Side-chain replacements in a minibinder against a chalcone isomerase domain-containing protein

Target, a Pseudomonadota protein or possibly one domain of it: MRYFLFSILLFIGLSGQADDNQWVTLGQANIDWGYITPYQLKLQAPIGHHNLRDIRSGIQPVRFKITWLSPKTSQADVQSHFKALIESKLSSPESIQFNQAVITKLLDKLPATKRHDLWHVVFSPDQGTLFIIEEQVVHTMIGAEVNRALYQAWLYQHPVTTAKLLKRLNQHQ

Starting 80-residue minibinder: MNPDGPFSPADREAFRAYLRERLGDIPDEELEESIALSERAVADPDDAVLLALMLGFDHVEQVDVLLEYLRELRAARRRQ

The two are predicted to dock like this:
Amino acid sequence: MRYFLFSILLFIGLSGQADDNQWVTLGQANIDWGYITPYQLKLQAPIGHHNLRDIRSGIQPVRFKITWLSPKTSQADVQSHFKALIESKLSSPESIQFNQAVITKLLDKLPATKRHDLWHVVFSPDQGTLFIIEEQVVHTMIGAEVNRALYQAWLYQHPVTTAKLLKRLNQHQ
Amino acid sequence: MNPDGPFSPADREAFRAYLRERLGDIPDEELEESIALSERAVADPDDAVLLALMLGFDHVEQVDVLLEYLRELRAARRRQ
């Protein structure tokens, strides 16, 4: 029983009382693969640095917290998902081909997952994208185009209704 | 509107005028879908931020104004 109290205090200390880079949740969404919802995604920003325009433009650090919901997600399915996310926001087949080495390096570092696994993915405008699993940086993705592609894929998860509404709000066609 | 400043009463009035211009002729089916989307967002503050980001809003309060306007539009159409 002594170990249990010690673990709780350490966990609380890590989660709540850090420096100015402490993160706050600004929003969340469940990510759907057709009929299943493999993970929840939380959008986070540093305390005091959560202006919507700055987040949208990508000029400040942003963290995504992934909570895996499916009982099991194979490594191949995880890799396929991240490949599709990134490639969906690259501008052309040539851009996809150009970035294959950077994408493959990321995918090779991503493990299979199970329910309640937690990932943190930190986007830094000047340092790249850090993938943190089990409190360790397993990969840092370098490449402005691929980092922007993943960031946009997660930030702009447009259900059909949201896309229609956005189109009407922006019309001066 | 000042995207870096607070969301003022003048900003609210300008935003409502903007919504009237852009959404006043929205089809009934899309109106109902947009109300449902906005109601879910208002019910959960985390979803409100995400919707604001997706719609290009600079202030989360604009989601509340959006829902208010859409409900007013629906009510006005039902009286006709």
């Amino acid at each position: 029983m002594r170990y249990f109290l010690f673990s709780i205090l350490l966990f609380i200390g890590l989660s709540g009382q850090a420096d100015d880079n402490q993160w706050v949740t600004l929003g969340q969404a469940n990510i759907d693969w057709g009929y299943i919802t493999p993970y929840q995604l939380k959008l986070q920003a540093p305390i005091g640095h959560h202006n919507l325009r700055d987040i949208r433009s990508g000029i400040q650090p942003v963290r995504f917290k992934i909570t895996w919901l499916s009982p099991k997600t194979s490594q191949a399915d995880v890799q396929s998902h991240f490949k599709a996310l990134i490639e969906s926001k690259l501008s052309s087949p040539e851009s996809i081909q150009f970035n294959q080495a950077v994408i493959t390096k990321l995918l090779d570092k991503l493990p299979a997952t199970k329910r309640h696994d937690l990932w943190h993915v930190v986007f830094s405008p000047d340092q790249g994208t850090l993938f943190i699993i089990e409190e360790q940086v397993v990969h840092t993705m370098i490449g402005a185009e691929v980092n922007r592609a993943l960031y946009q894929a997660w930030l702009y998860q447009h259900p059909v209704t949201t896309a229609k509404l956005l189109k009407r709000l922006n019309q001066h066609q | 509107m000042n995207p870096d400043g607070p969301f003022s009463p003048a900003d609210r009035e300008a935003f409502r005028a903007y919504l009237r211009e852009r959404l006043g002729d929205i089809p009934d089916e899309e109106l109902e879908e947009s109300i449902a989307l906005s109601e879910r967002a208002v019910a959960d503050p985390d979803d409100a931020v995400l919707l604001a980001l997706m719609l290009g809003f600079d202030h989360v309060e604009q989601v509340d104004v959006l829902l208010e306007y859409l409900r007013e539009l629906r009510a006005a159409r039902r009286r006709q």

All complexes were modelled, and the binding outcomes were predictions drawn from them, not measurements.

At the starting site, binder helix 3 lay against a target strand (Leu26 to Gln28) and a largely nonpolar surface including Leu52, Ile55, Leu165 and Leu169. Target Arg56 engaged the end of this helix and the following loop, while binder helices 1 and 2 met the target from Thr161 to His172. Each mutant was compared with its parent, the best design up to that point.

1. Adding E33D and V60A was predicted to leave binding about the same. The shorter binder Asp33 lost the salt bridge to target Lys164, suggesting that this pair contributed little. Binder residue 60 only grazed target Leu52 in either form. The parent was retained.

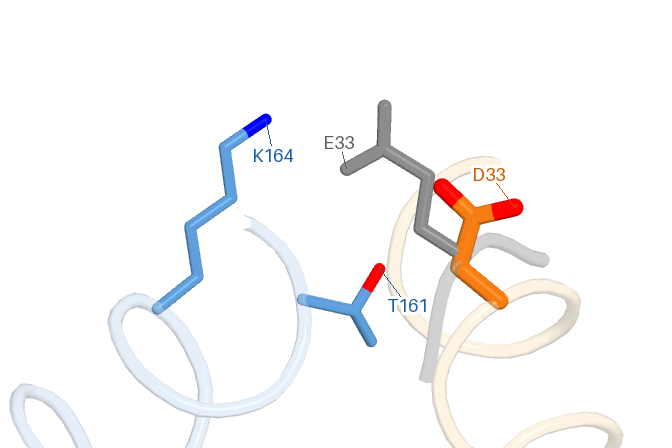
E33D near target Thr161 and Lys164, with the old side chain gray, the new one orange and target residues blue. Here and below, any dashes link polar atoms that lie close in one sampled model; a bond that most other predictions lack is treated as absent in the text.

2. The V49Y/G56D mutant probably bound about equally, as modelled, and was not kept. Binder Tyr49 retained valine's contact with target Leu26, reached Leu52 and hydrogen-bonded to the His50 backbone. Binder Asp56 formed a salt bridge with target Arg56, which glycine had hardly touched. These additions brought no evident net gain.

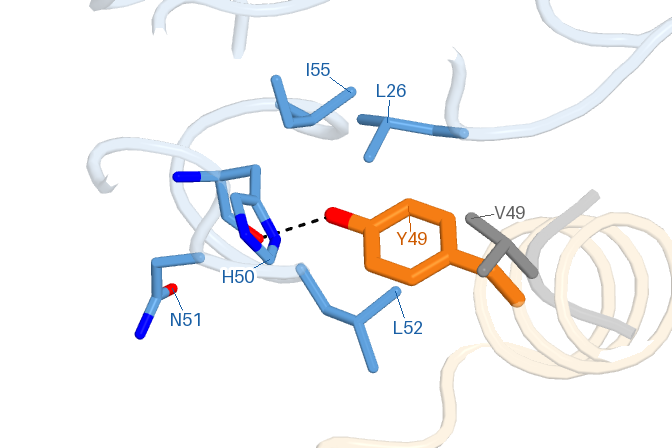
V49Y with target Leu26, His50 and Leu52.

3. In the models, E33R with L37I appeared neutral, and the parent stood. On binder helix 2, Ile37 met target Thr161 and Thr162 as leucine had. Binder Arg33 put a like charge beside target Lys164, again suggesting a dispensable salt bridge.

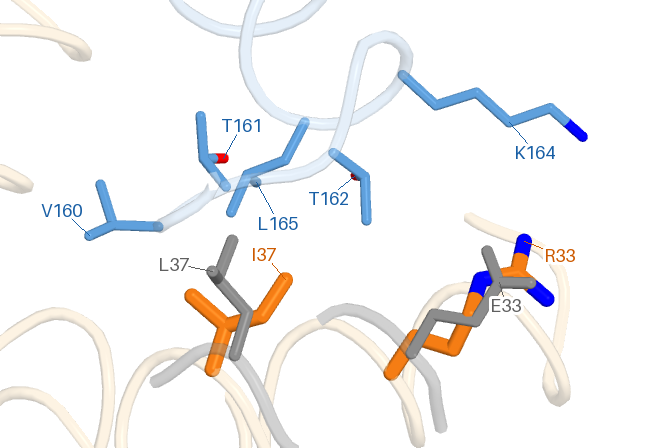
L37I and E33R with target Thr161, Thr162 and Lys164.

4. S34K with V49T was predicted to leave the binder holding far less tightly, and was discarded. Binder Ser34 had rested against target Leu165, and binder Val49 against target Leu26. The mutant could not be placed reliably. Added charge or polarity beside these leucines may have been unfavorable, but neither replacement was tested alone.

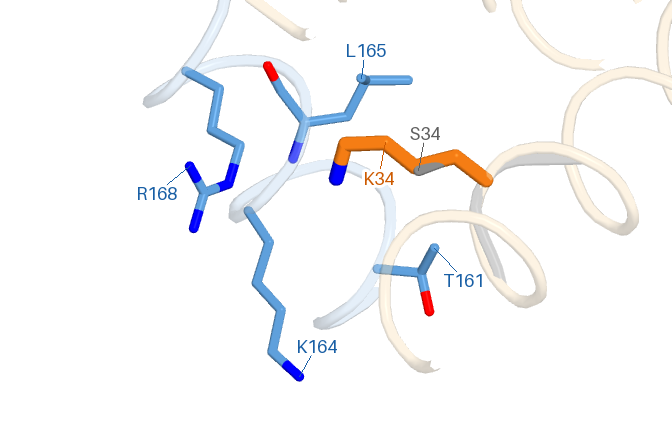
S34K laid onto the parent's pose, near target Lys164, Leu165 and Arg168.

5. Adding L50V and L53R was expected to make binding far weaker, so the parent remained. Binder Leu50 had touched target Gln28, and binder Leu53 had nestled against target Leu52 and Ile55. No dependable arrangement emerged, plausibly because arginine brought a charge to that nonpolar patch.

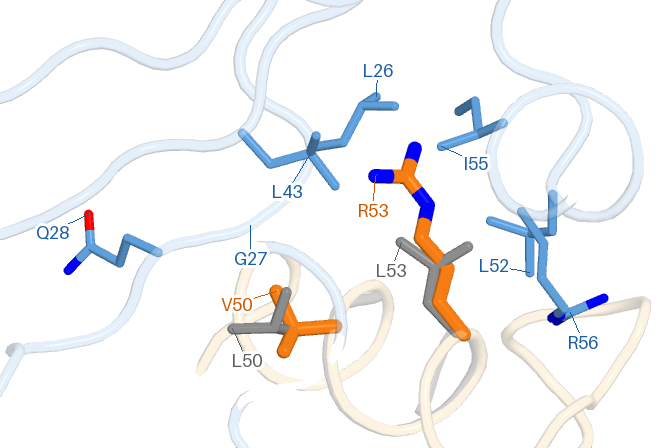
L53R and L50V laid onto the parent's pose, near target Gln28, Leu52 and Ile55.

6. The L37I/D58V mutant was predicted to bind worse and was dropped. Binder Ile37 preserved its threonine contacts, whereas Val58, in the loop after helix 3, lost aspartate's salt bridge to target Arg56. Since mutant 3 had tolerated L37I, the missing charge was the likelier cause.

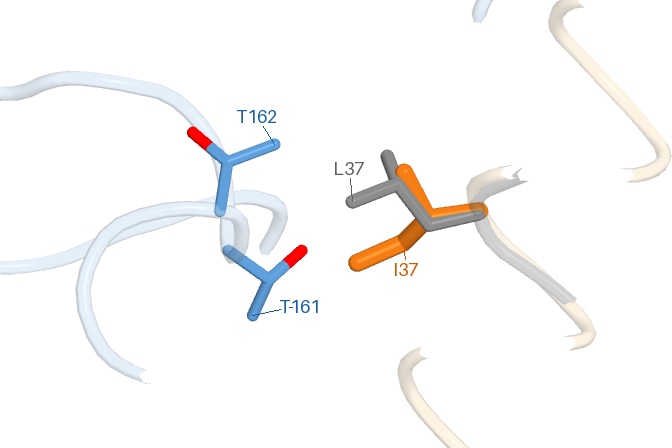
L37I near target Thr161 and Thr162, with the parent laid onto the mutant's pose.

7. By computation, Y18L with F57L appeared to compromise binding, and neither was kept. Both binder aromatics had leaned on target Leu169, with Tyr18 also hydrogen-bonding to its backbone. The smaller leucines lost these contacts, perhaps for lack of reach, although binder Leu57 kept its backbone hydrogen bond to target Arg56.

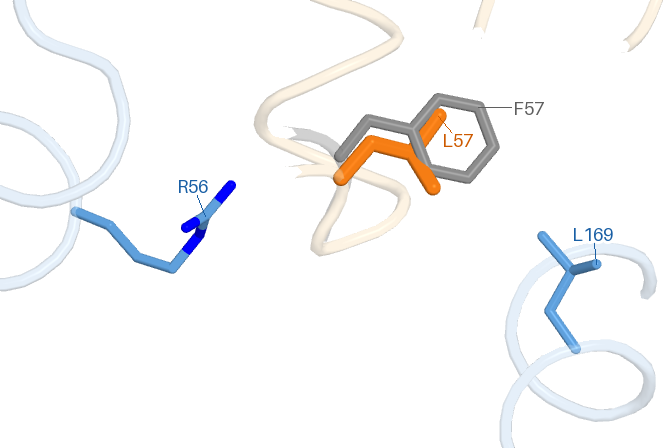
F57L with target Arg56 and Leu169.

8. P3A with D47P probably left modelled binding about as tight, and the parent stayed. Binder Ala3 loosened proline's contact with target Arg53, and binder Pro47 lost a marginal one with target Gln28. A new salt bridge from binder Asp58 to target Arg53 may have compensated.

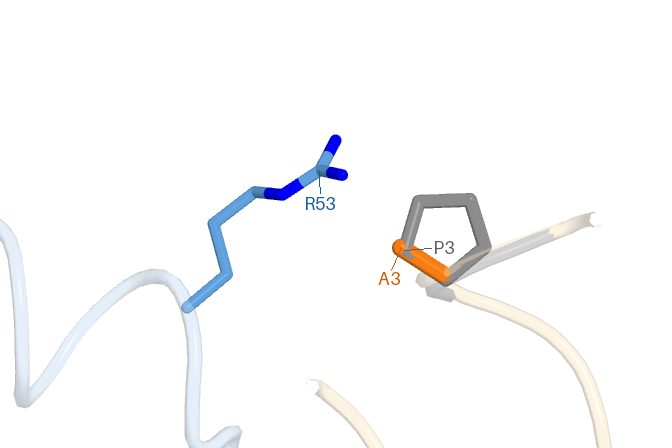
P3A beside target Arg53.

9. Adding D46E and M54R was predicted to make binding tighter, and this mutant became the parent. On binder helix 3, the longer Glu46 spanned target Leu26 to Gln28, where aspartate had met only Gly27. Binder Arg54 traded methionine's contact with target His158 for Tyr156, and binder Asp58 gained a salt bridge to target Arg53. Either replacement could have been responsible.

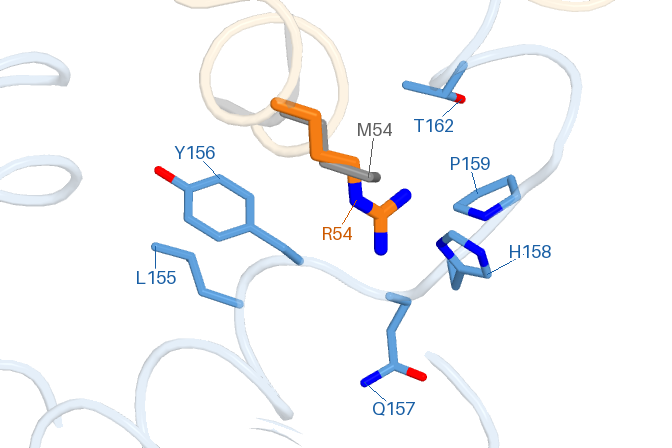
M54R with target Tyr156, His158 and Thr162.

10. The L23F/E46D mutant was expected to bind worse and was set aside. Binder Phe23 met target Leu165, Arg168 and Leu169 as leucine had, but binder Pro27 and Ser34 lost their contacts there. Binder Asp46 fell short of target Leu26. The bulkier ring, the shorter acid or both may have mattered.

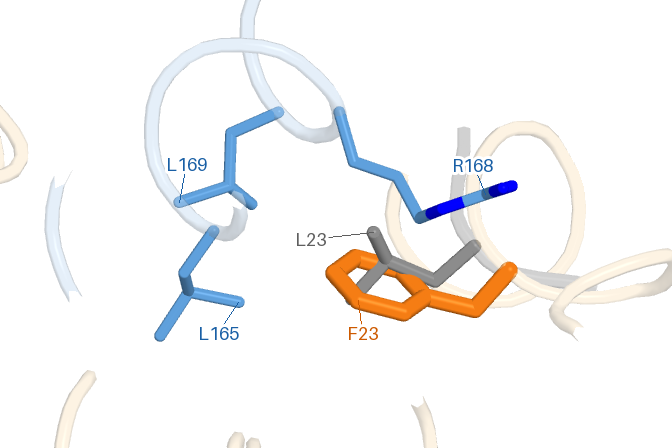
L23F with target Leu165, Arg168 and Leu169.

11. In the predictions, E46D with L53Y appeared to compromise binding severely, leaving no trustworthy placement, so the parent was kept. E46D had accompanied a smaller loss in mutant 10, suggesting that tyrosine was too large or polar for binder Leu53's place against target Leu52 and Ile55.

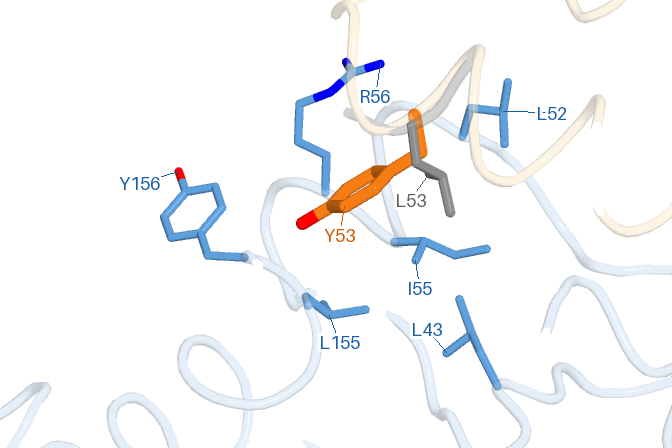
L53Y with target Leu52, Ile55, Arg56 and Leu155.

12. G56A with F57Y was computed to leave the binder holding less tightly, and was rejected. Binder Ala56 pressed on target Arg56, which lost its hydrogen bonds to the backbone of binder Ala52 and Leu53. Binder Tyr57 lost phenylalanine's contact with target Leu169. The extra atoms may have displaced this loop.

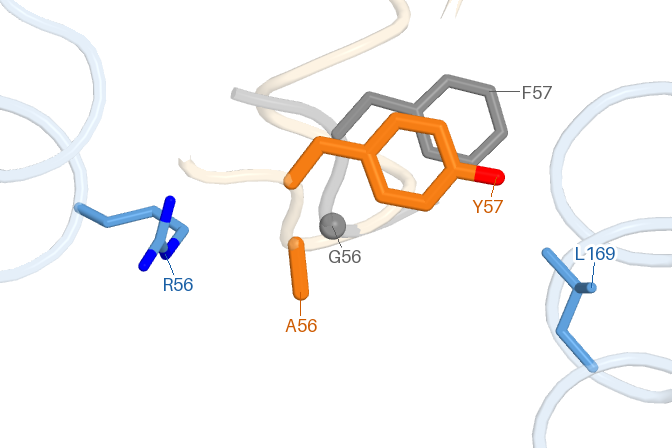
F57Y and G56A with target Arg56 and Leu169.

13. Adding E33S and L66T was predicted to make binding far weaker, with no reliable complex, and the parent remained. Binder Glu33's salt bridge had seemed dispensable, and binder Leu66 had only brushed target Leu165, so contacts did not explain the result. Threonine in helix 4 might have disturbed the binder's fold.

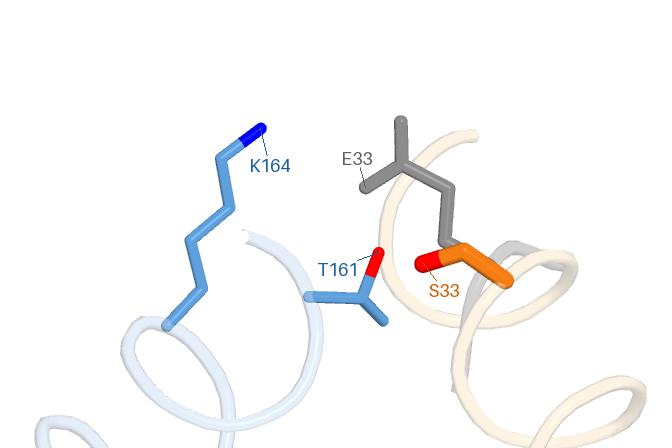
E33S laid onto the parent's pose, near target Thr161 and Lys164.

14. The P3D/E46I mutant probably bound worse, as modelled, and was not retained. Binder Asp3 lost proline's contact with target Arg53 and a backbone hydrogen bond to target Asn51. Binder Ile46 touched target Thr25 to Gly27 but left Gln28. Either loss could have contributed.

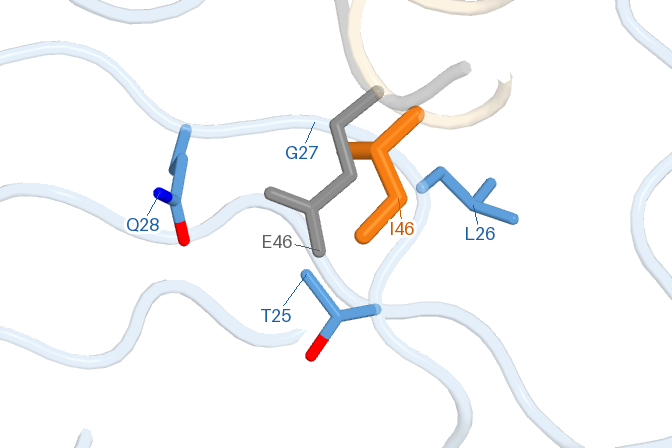
E46I with target Thr25, Leu26, Gly27 and Gln28.

15. In the models, Y18F with V49Y appeared to boost binding, and both were carried forward. Binder Phe18 stayed against target Leu169 without tyrosine's hydrogen bond. The larger binder Tyr49 again reached target Leu52 and the His50 backbone. Because V49Y had been neutral alongside G56D, any benefit from it apparently depended on context.

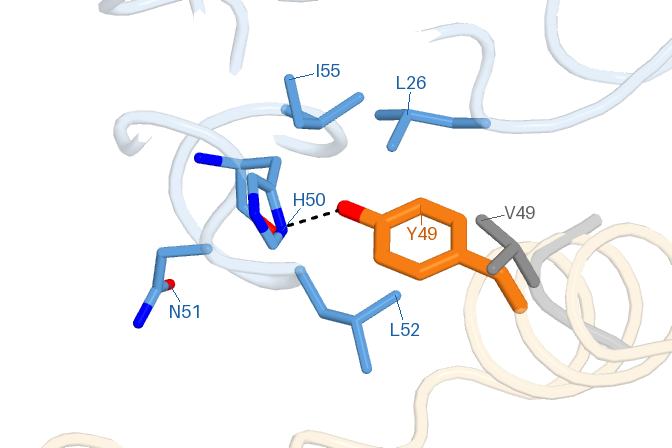
V49Y with target Leu26, His50, Leu52 and Ile55.

16. P27V with R54H was predicted to leave the binder holding more tightly, giving a new parent. Binder Arg54 had by then touched target His158 and hydrogen-bonded to the Gln157 backbone. The compact His54 instead bonded to the target Leu155 backbone and lay against Tyr156 and Val160, possibly a closer fit. Binder Val27 lost proline's contact with target Arg168, which gained a salt bridge to binder Asp25. The two effects were not separated.

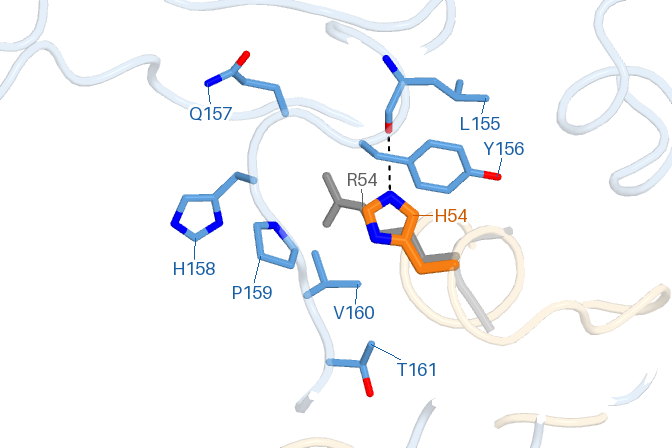
R54H with target Leu155, Tyr156, Gln157, His158 and Val160.

17. The Y49V/E61K mutant was expected to bind far worse and was discarded. Binder Val49 kept its contact with target Leu26 but lost Leu52 and the His50 hydrogen bond. Binder residue 61 made no lasting target contact in either form, pointing to the missing tyrosine, although the charge reversal could have acted indirectly.

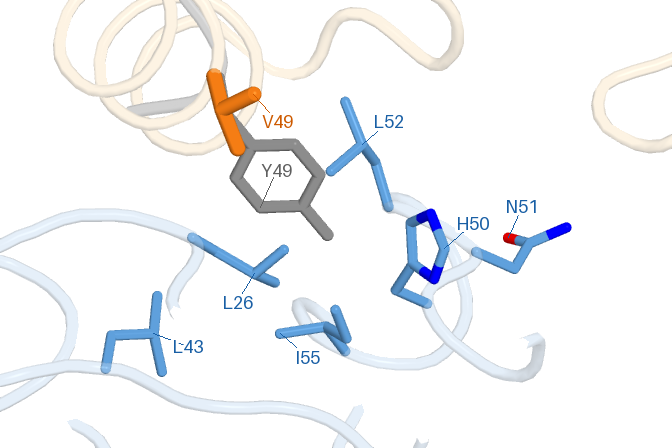
Y49V with target Leu26, His50 and Leu52.

Mutant 16 was the best design overall. It carried Y18F, P27V, D46E, V49Y and M54H and was predicted to bind far better than the starting design, with a confidently modelled interface.

Final sequence: MNPDGPFSPADREAFRAFLRERLGDIVDEELEESIALSERAVADPEDAYLLALHLGFDHVEQVDVLLEYLRELRAARRRQ

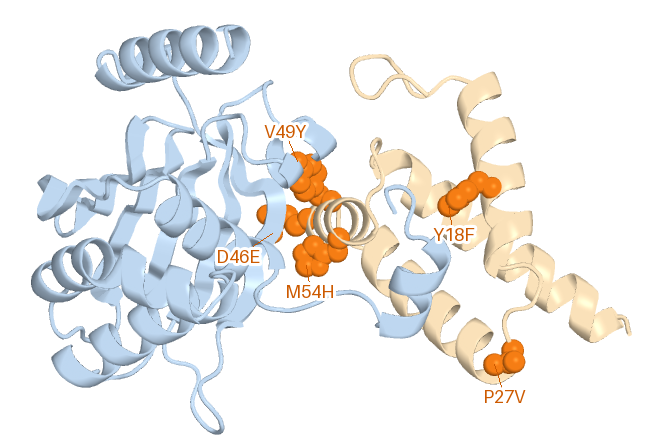
The final complex, with the target pale blue, the binder pale orange and side chains differing from the start as orange spheres.

The predictions favored a largely nonpolar helix 3, with binder Leu53 against target Leu52, Ile55 and Leu155, and binder Leu55, never varied, against target Leu165, Leu166 and Leu169. Around these, they favored side chains that both packed and hydrogen-bonded: binder Glu46 along the target strand, binder Tyr49 reaching target His50, and binder His54 reaching target Leu155. They also favored phenylalanines at binder positions 18 and 57 beside target Leu169, and an acid at binder position 58 facing target Arg53 and Arg56. Binder position 33 tolerated either charge.

The predictions disfavored charged or bulkier residues at binder position 53, leucines replacing the aromatic pair, and removal of the acid at position 58. Added polarity at binder positions 34, 49 and 66 also accompanied large predicted losses. Because every mutant paired two replacements, these single-position preferences remained inferences.